User: The target is a helix-turn-helix DNA binding domain protein: MTTTETRPLHVIAREIRKTWPKVYFGAVPYLEAMAALGSVHDNYGYDSGDSIVRYFLSNASTWRGEDARRIKAELKAMVK

The starting antibody Fv, numbered sequentially along each chain, is: VH: QVQLQESGPGLVKPSETLSLTCTVSGFSINVLLWHWVRQAPGKGLEWLGVITGRGRTLYNTPFTSRLTISVDTSKNQFSLKLSSVTAADTAVYYCARDGERPLDHWGQGTLVTVSS VL: EIVLTQSPDFQSVTPKEKVTITCRASQSVDKFLHWYQQKPDQSPKLLIKHAFTLESGIPSRFSGSGSGTDFTLTINSLEAEDAATYYCQQELKFPLTFGQGTKLEIK

A model of the two together, with the target as the first chain:
Amino acid sequence: MTTTETRPLHVIAREIRKTWPKVYFGAVPYLEAMAALGSVHDNYGYDSGDSIVRYFLSNASTWRGEDARRIKAELKAMVK
Amino acid sequence: QVQLQESGPGLVKPSETLSLTCTVSGFSINVLLWHWVRQAPGKGLEWLGVITGRGRTLYNTPFTSRLTISVDTSKNQFSLKLSSVTAADTAVYYCARDGERPLDHWGQGTLVTVSS
Amino acid sequence: EIVLTQSPDFQSVTPKEKVTITCRASQSVDKFLHWYQQKPDQSPKLLIKHAFTLESGIPSRFSGSGSGTDFTLTINSLEAEDAATYYCQQELKFPLTFGQGTKLEIK
Repeated sequence: MTTTETRPLHVIAREIRKTWPKVYFGAVPYLEAMAALGSVHDNYGYDSGDSIVRYFLSNASTWRGEDARRIKAELKAMVK
Repeated sequence: QVQLQESGPGLVKPSETLSLTCTVSGFSINVLLWHWVRQAPGKGLEWLGVITGRGRTLYNTPFTSRLTISVDTSKNQFSLKLSSVTAADTAVYYCARDGERPLDHWGQGTLVTVSS
Repeated sequence: EIVLTQSPDFQSVTPKEKVTITCRASQSVDKFLHWYQQKPDQSPKLLIKHAFTLESGIPSRFSGSGSGTDFTLTINSLEAEDAATYYCQQELKFPLTFGQGTKLEIK
């Protein structure tokens, strides 16, 4: 069974901006932070990338659809 | 430990500008969402607006013409200005932190009285 | 915007009673409904987040339930220090809104 390498967070953030036309305001700061990160193990100031992704997911409940489900699943698999 | 503390004048004359600052310690203002909420004496809680560390804002509809929220990351502070105040703006003003949707840390509140 | 209506506005209660406070939203807020306790001259204190999750340090006699539009805060076996005003608040979408408050007094 092959494992798929995780995409950098900044790449995922760019796709989120394209597929979520009007990002919920509560998710904006985390999406911006993700744009500066490579992985959940990087730090953004005093916060871990893991925390940034968890904050994003907590604020993405109104983002729905096939892209949202796929990208949220990808992000959820990165944290824990 | 994260602490928020409001500061500013407690008395403001009608038609002038109410100005408050929230000082954040124990956490960087560059991340999360930073809110202002007020409470008129004997009344309920009213959300005023929110700012991000990069200065993006969103204001409650009745306040869009009078309210300015700003951030100073070098001082780890965010501020509120409310112009053209009346007696109806007399309230306790709170700053609060928001990361996972509840307002989980609040300042102690500061009473601002609008009076001649 | 989403209006939250609490019931009752005021309730005089006896210690050890079970108390139920309701919050109705004008449209679904999913589970993004929070409960705060505010004692006189104090800032609000988070009790319950996401409809039913008890905040750390909050006594287990407090519980929350509901989703969508109808939510309940329950205090099992009220204690004297629970005399306070209780607010529901939604954060599904901006602007954030609070219920009008429910004041509980002893006796």

Advisor: All structures and binding effects here are computed predictions, not laboratory measurements.

User: Would heavy-chain R56N+R101Y hold the target more firmly?

Advisor: No, less firmly, the prediction says. Heavy-chain Arg56 starts against target Phe25 and Val28 and forms a salt bridge with Glu32, despite nearby Arg17. Heavy-chain Arg101 hydrogen-bonds to the target's Ser58 backbone. Losing these interactions may hurt, but neither replacement can be placed reliably.

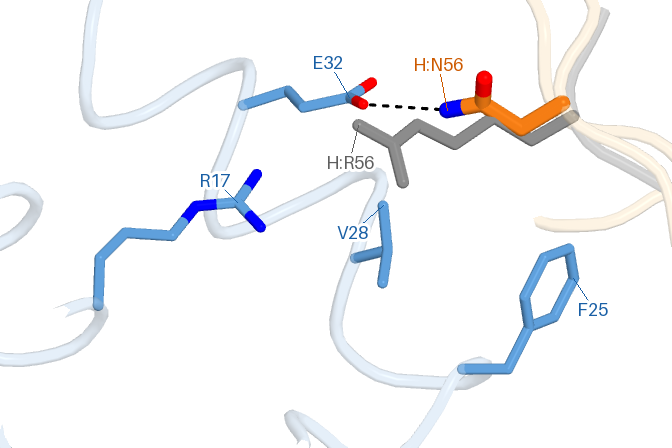
Heavy-chain R56N, old side chain gray and new orange, with target Arg17, Phe25, Val28 and Glu32 in blue. The close-ups each come from a single predicted structure, whose polar contacts are dashed; a bond that most other predictions lack is treated as absent in the text.

User: Would switching to heavy-chain L32H+D98S improve binding?

Advisor: Yes, a large predicted improvement, making this the baseline. Heavy-chain His32 keeps leucine's packing against target Tyr30 and Tyr55 while adding hydrogen bonds to Tyr30 and Asp47. Heavy-chain Ser98 makes a backbone hydrogen bond to target Tyr30, which aspartate only grazed. These bonds plausibly help, though neither substitution can take sole credit.

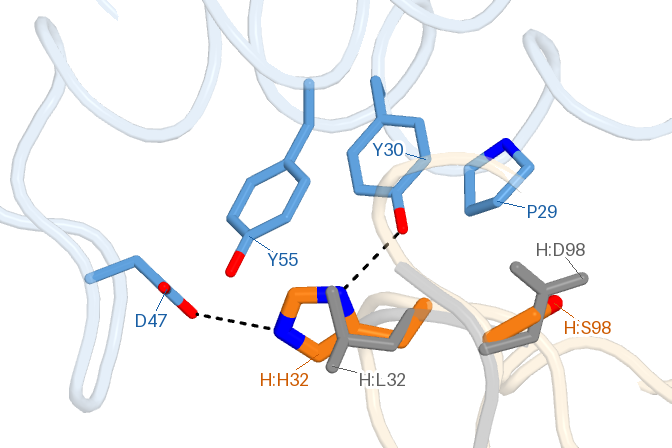
Heavy-chain L32H+D98S with target Pro29, Tyr30, Asp47 and Tyr55.

User: Does heavy-chain T52W retain, exceed or fall short of baseline binding?

Advisor: It is predicted to fall far short. The small threonine fits against target Phe25 and Pro29. Tryptophan may be too bulky there, although its placement is uncertain.

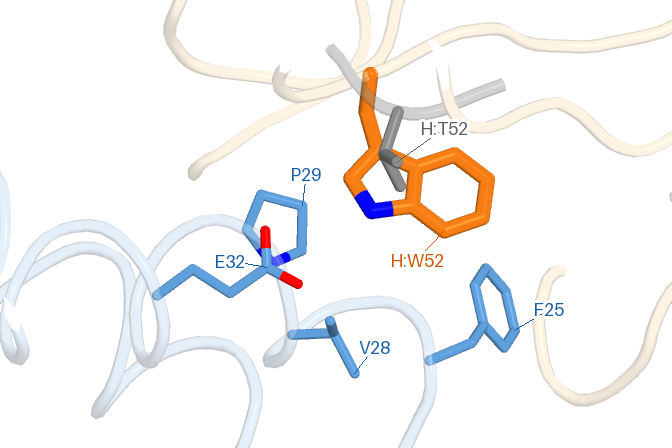
Heavy-chain T52W with target Phe25, Val28, Pro29 and Glu32.

User: What would you anticipate from heavy-chain L33H?

Advisor: A large decline in modelled binding. Leucine covers target Phe25, Gly26 and Pro29. Histidine hydrogen-bonds to the Gly26 backbone and reaches Tyr30, but leaves Phe25. Heavy-chain Arg56 also loses its salt bridge, and heavy-chain Ser98 its hydrogen bond. This nonpolar patch seems better suited to leucine.

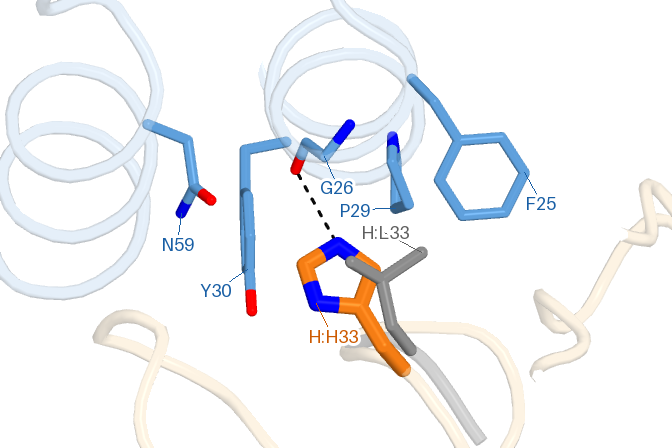
Heavy-chain L33H with target Phe25, Gly26, Pro29 and Tyr30.

User: Would heavy-chain G99M bind better or worse?

Advisor: Worse, by prediction. Methionine keeps glycine's backbone hydrogen bonds to target Tyr30 and Asn59 and adds contact with Tyr55. However, heavy-chain His32 and Ser98 lose their bonds to target Asp47 and Tyr30, respectively, which may outweigh the added packing.

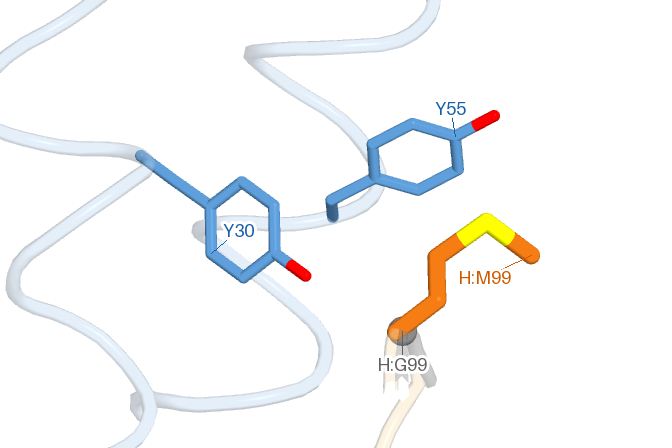
Heavy-chain G99M with target Tyr30 and Tyr55.

User: What is the expected outcome of heavy-chain L33Y+R97W?

Advisor: Greatly diminished binding is expected. Large aromatics replace the leucine lying against target Phe25, Gly26 and Pro29 and an arginine that scarcely reaches Tyr55. Crowding is possible, but no dependable structure shows it.

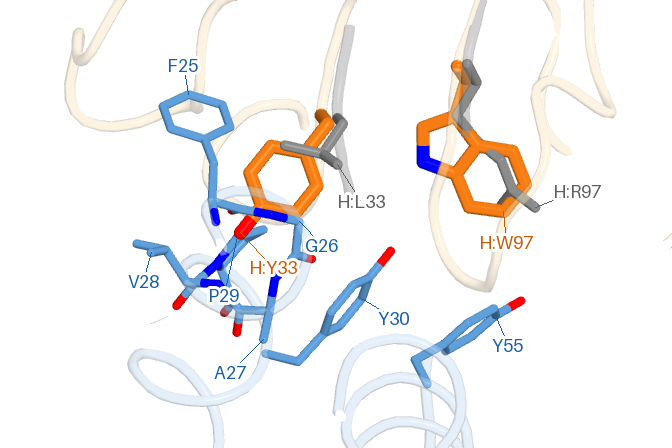
Heavy-chain L33Y+R97W laid onto the earlier design's pose, with target Phe25 through Tyr30 and Tyr55.

User: Would heavy-chain L58I + light-chain E91T hold on more firmly?

Advisor: Yes, more firmly in the prediction, and both join the baseline. Isoleucine touches target Phe25 as leucine did, while threonine gives up glutamate's hydrogen bonds to target Tyr24. The contacts do not explain the gain or show which substitution supplies it.

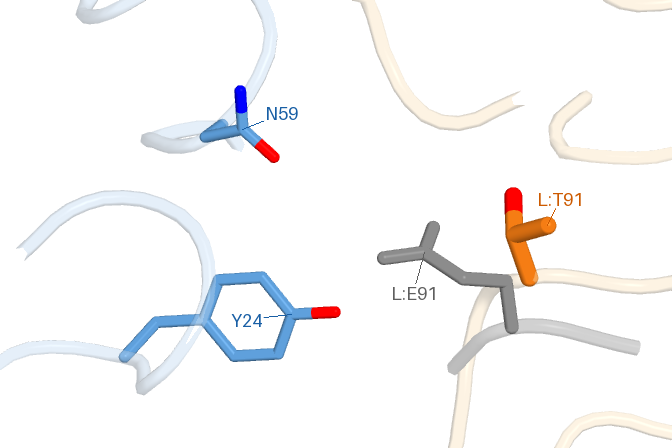
Light-chain E91T with target Tyr24 and Asn59.

User: Would adopting heavy-chain S28V+R101Y be an improvement?

Advisor: No, a predicted setback. Valine meets target Gly45 and Tyr46, where serine only brushed Tyr46. Tyrosine keeps arginine's contact with target Tyr24 and adds Asn59. Meanwhile, heavy-chain Thr52 loses target Pro29, so the new contacts may come at the expense of a more useful one.

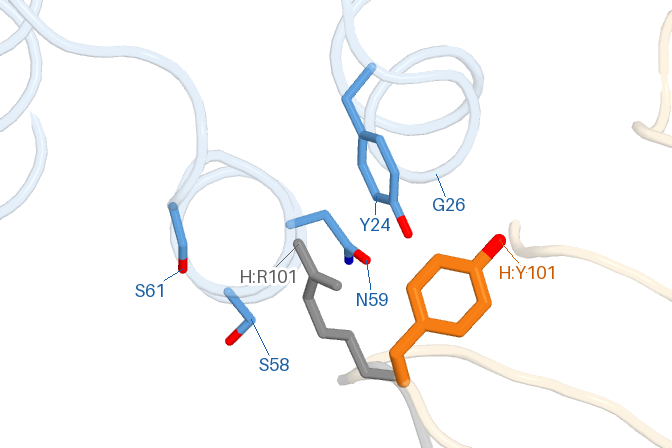
Heavy-chain R101Y with target Tyr24, Ser58, Asn59 and Ser61.

User: How does heavy-chain R56F measure up to the baseline?

Advisor: Its computed binding falls far short. Phenylalanine keeps arginine's contacts with target Phe25 and Val28 and adds Pro29, but the antibody shifts. The light chain gains contacts while heavy-chain Val31 and His32 lose target Tyr30, probably a poor exchange.

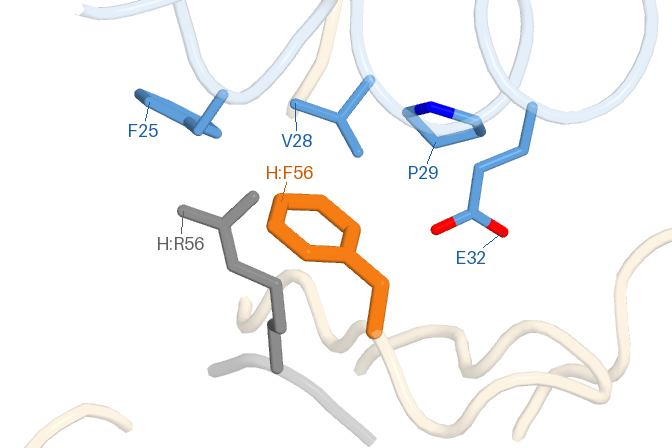
Heavy-chain R56F with target Phe25, Val28, Pro29 and Glu32.

User: What do you anticipate for heavy-chain H32N?

Advisor: A steep predicted decline. Asparagine still hydrogen-bonds to target Tyr30, but lacks histidine's bond to Asp47 and its packing against Tyr30 and Tyr55. A new backbone bond from heavy-chain Ser28 to target Asp47 apparently cannot compensate. This suggests histidine's ring matters alongside its polarity.

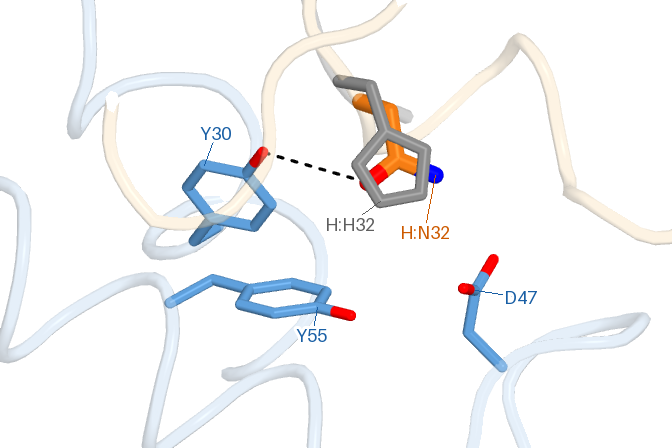
Heavy-chain H32N with target Tyr30, Asp47 and Tyr55.

User: Does heavy-chain G26M+G99M bind better or worse?

Advisor: Neither; predicted binding is about the same, so the baseline stays. Heavy-chain Met26, like glycine, hardly reaches target Tyr46. Heavy-chain Met99 gains target Tyr55 but loses the backbone bond to Tyr30, while heavy-chain Glu100 loses its contact with target Tyr55. Gains and losses may cancel.

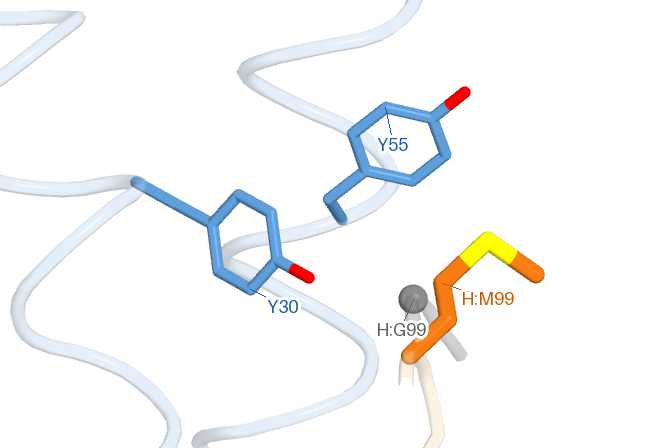
Heavy-chain G99M with target Tyr30 and Tyr55.

User: What is expected of heavy-chain I58Y?

Advisor: Diminished binding is expected. Both isoleucine and tyrosine rest against target Phe25, so the contacts offer no clear cause. The broad, rigid ring may fit less comfortably.

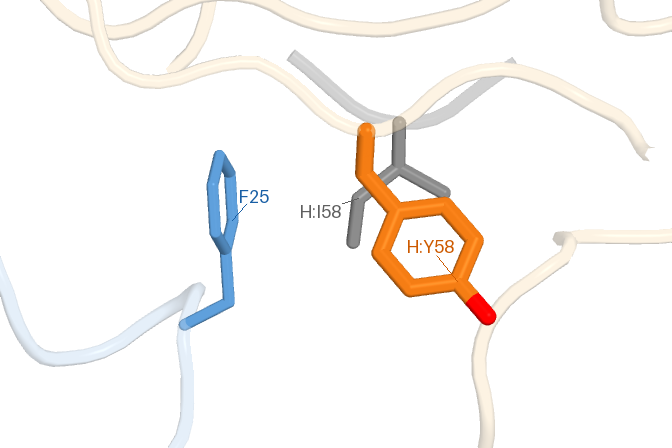
Heavy-chain I58Y with target Phe25.

User: Would heavy-chain G26L+R101Y grip more firmly?

Advisor: No, about as firmly in the prediction, and neither is kept. Leucine, like glycine, only skims target Tyr46, and tyrosine again adds target Asn59 to the Tyr24 contact. R101Y thus appears tolerable in some combinations, though its effect alone is unknown.

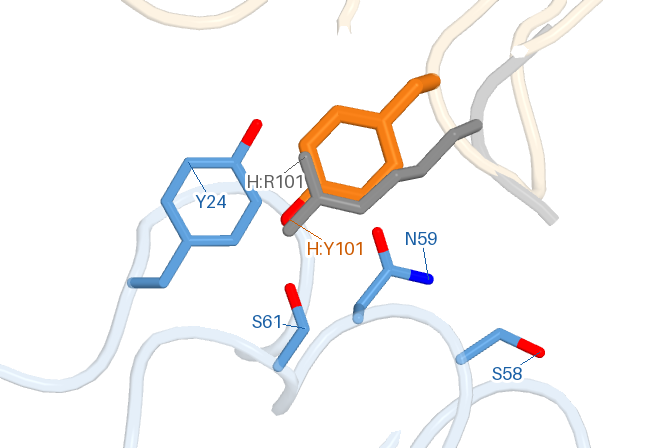
Heavy-chain R101Y with target Tyr24, Ser58, Asn59 and Ser61.

User: Would moving to heavy-chain I58K improve binding?

Advisor: Yes, a predicted improvement that becomes the baseline. Lysine contacts target Phe25 just as isoleucine does, leaving the gain unexplained. Its flexible hydrocarbon stem may lie along the ring while its charged tip stays in water.

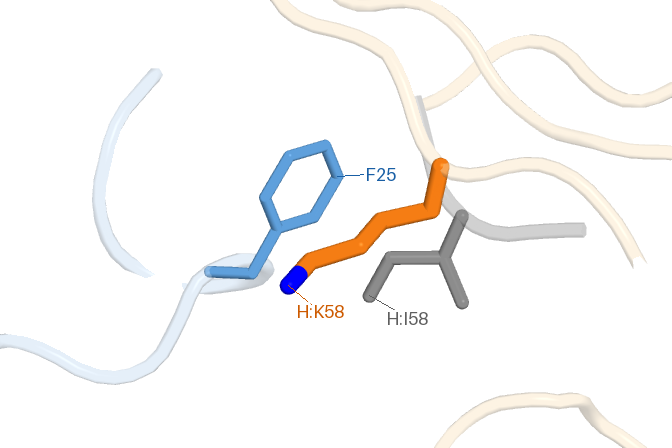
Heavy-chain I58K with target Phe25.

User: Does heavy-chain T52Y+R56Y match, exceed or trail the baseline?

Advisor: It trails far behind in modelled binding. Heavy-chain Tyr52 adds target Val28 to threonine's Phe25 and Pro29 contacts. Heavy-chain Tyr56 keeps target Phe25 but loses Val28 and arginine's salt bridge to Glu32. Extra bulk and lost charge pairing could both contribute.

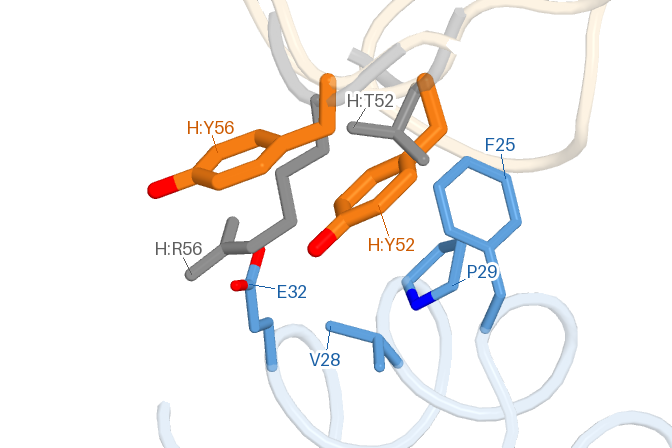
Heavy-chain T52Y+R56Y with target Phe25, Val28, Pro29 and Glu32.

User: What outcome would you anticipate for heavy-chain V31M?

Advisor: Essentially no predicted change, so valine stays. Methionine retains its contacts with target Tyr30 and Tyr44 and extends to Ala33 and Ile52. The cost of ordering a flexible side chain may offset that packing.

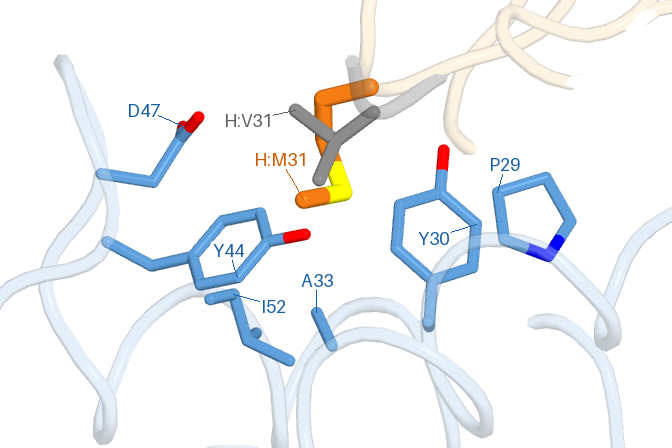
Heavy-chain V31M with target Tyr30, Ala33, Tyr44 and Ile52.

User: Which variant is best overall?

Advisor: The one carrying heavy-chain L32H+L58K+D98S and light-chain E91T, predicted to bind far better than the start, with a confidently modelled interface: VH: QVQLQESGPGLVKPSETLSLTCTVSGFSINVHLWHWVRQAPGKGLEWLGVITGRGRTKYNTPFTSRLTISVDTSKNQFSLKLSSVTAADTAVYYCARSGERPLDHWGQGTLVTVSS VL: EIVLTQSPDFQSVTPKEKVTITCRASQSVDKFLHWYQQKPDQSPKLLIKHAFTLESGIPSRFSGSGSGTDFTLTINSLEAEDAATYYCQQTLKFPLTFGQGTKLEIK

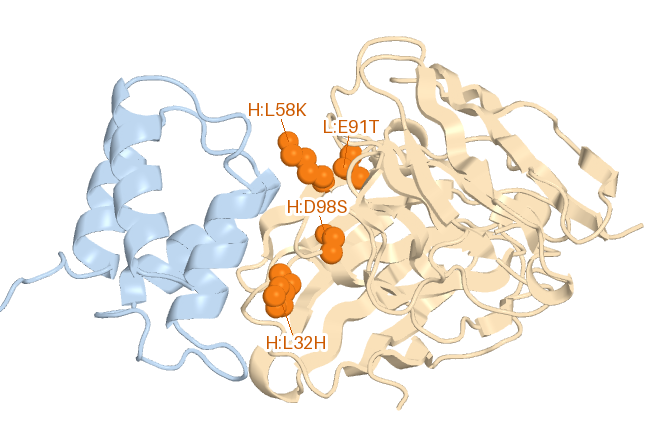
The final complex, target pale blue and binder pale orange, with side chains that differ from the start as orange spheres.

User: What does this target want from a binder?

Advisor: The predictions favor a close fit around target Phe25, Pro29, Tyr30 and Tyr55. On the heavy chain, that means a ring that both packs and hydrogen-bonds at His32, an aliphatic side chain at Leu33 and a small one at Thr52. They also favor positively charged heavy-chain Arg56 near target Glu32, and lysine over isoleucine or tyrosine at heavy-chain position 58.

Heavy-chain Gly99 and Arg101 supply hydrogen bonds to target Asn59 and Tyr24, respectively, and no variant replacing either improves predicted binding. The small, polar heavy-chain Ser98 and light-chain Thr91 are each supported only as part of a pair.

The predictions argue against aromatic replacements at heavy-chain positions 33, 52, 56 and 58, and against adding contacts at the cost of the existing hold on target Phe25 and Tyr30.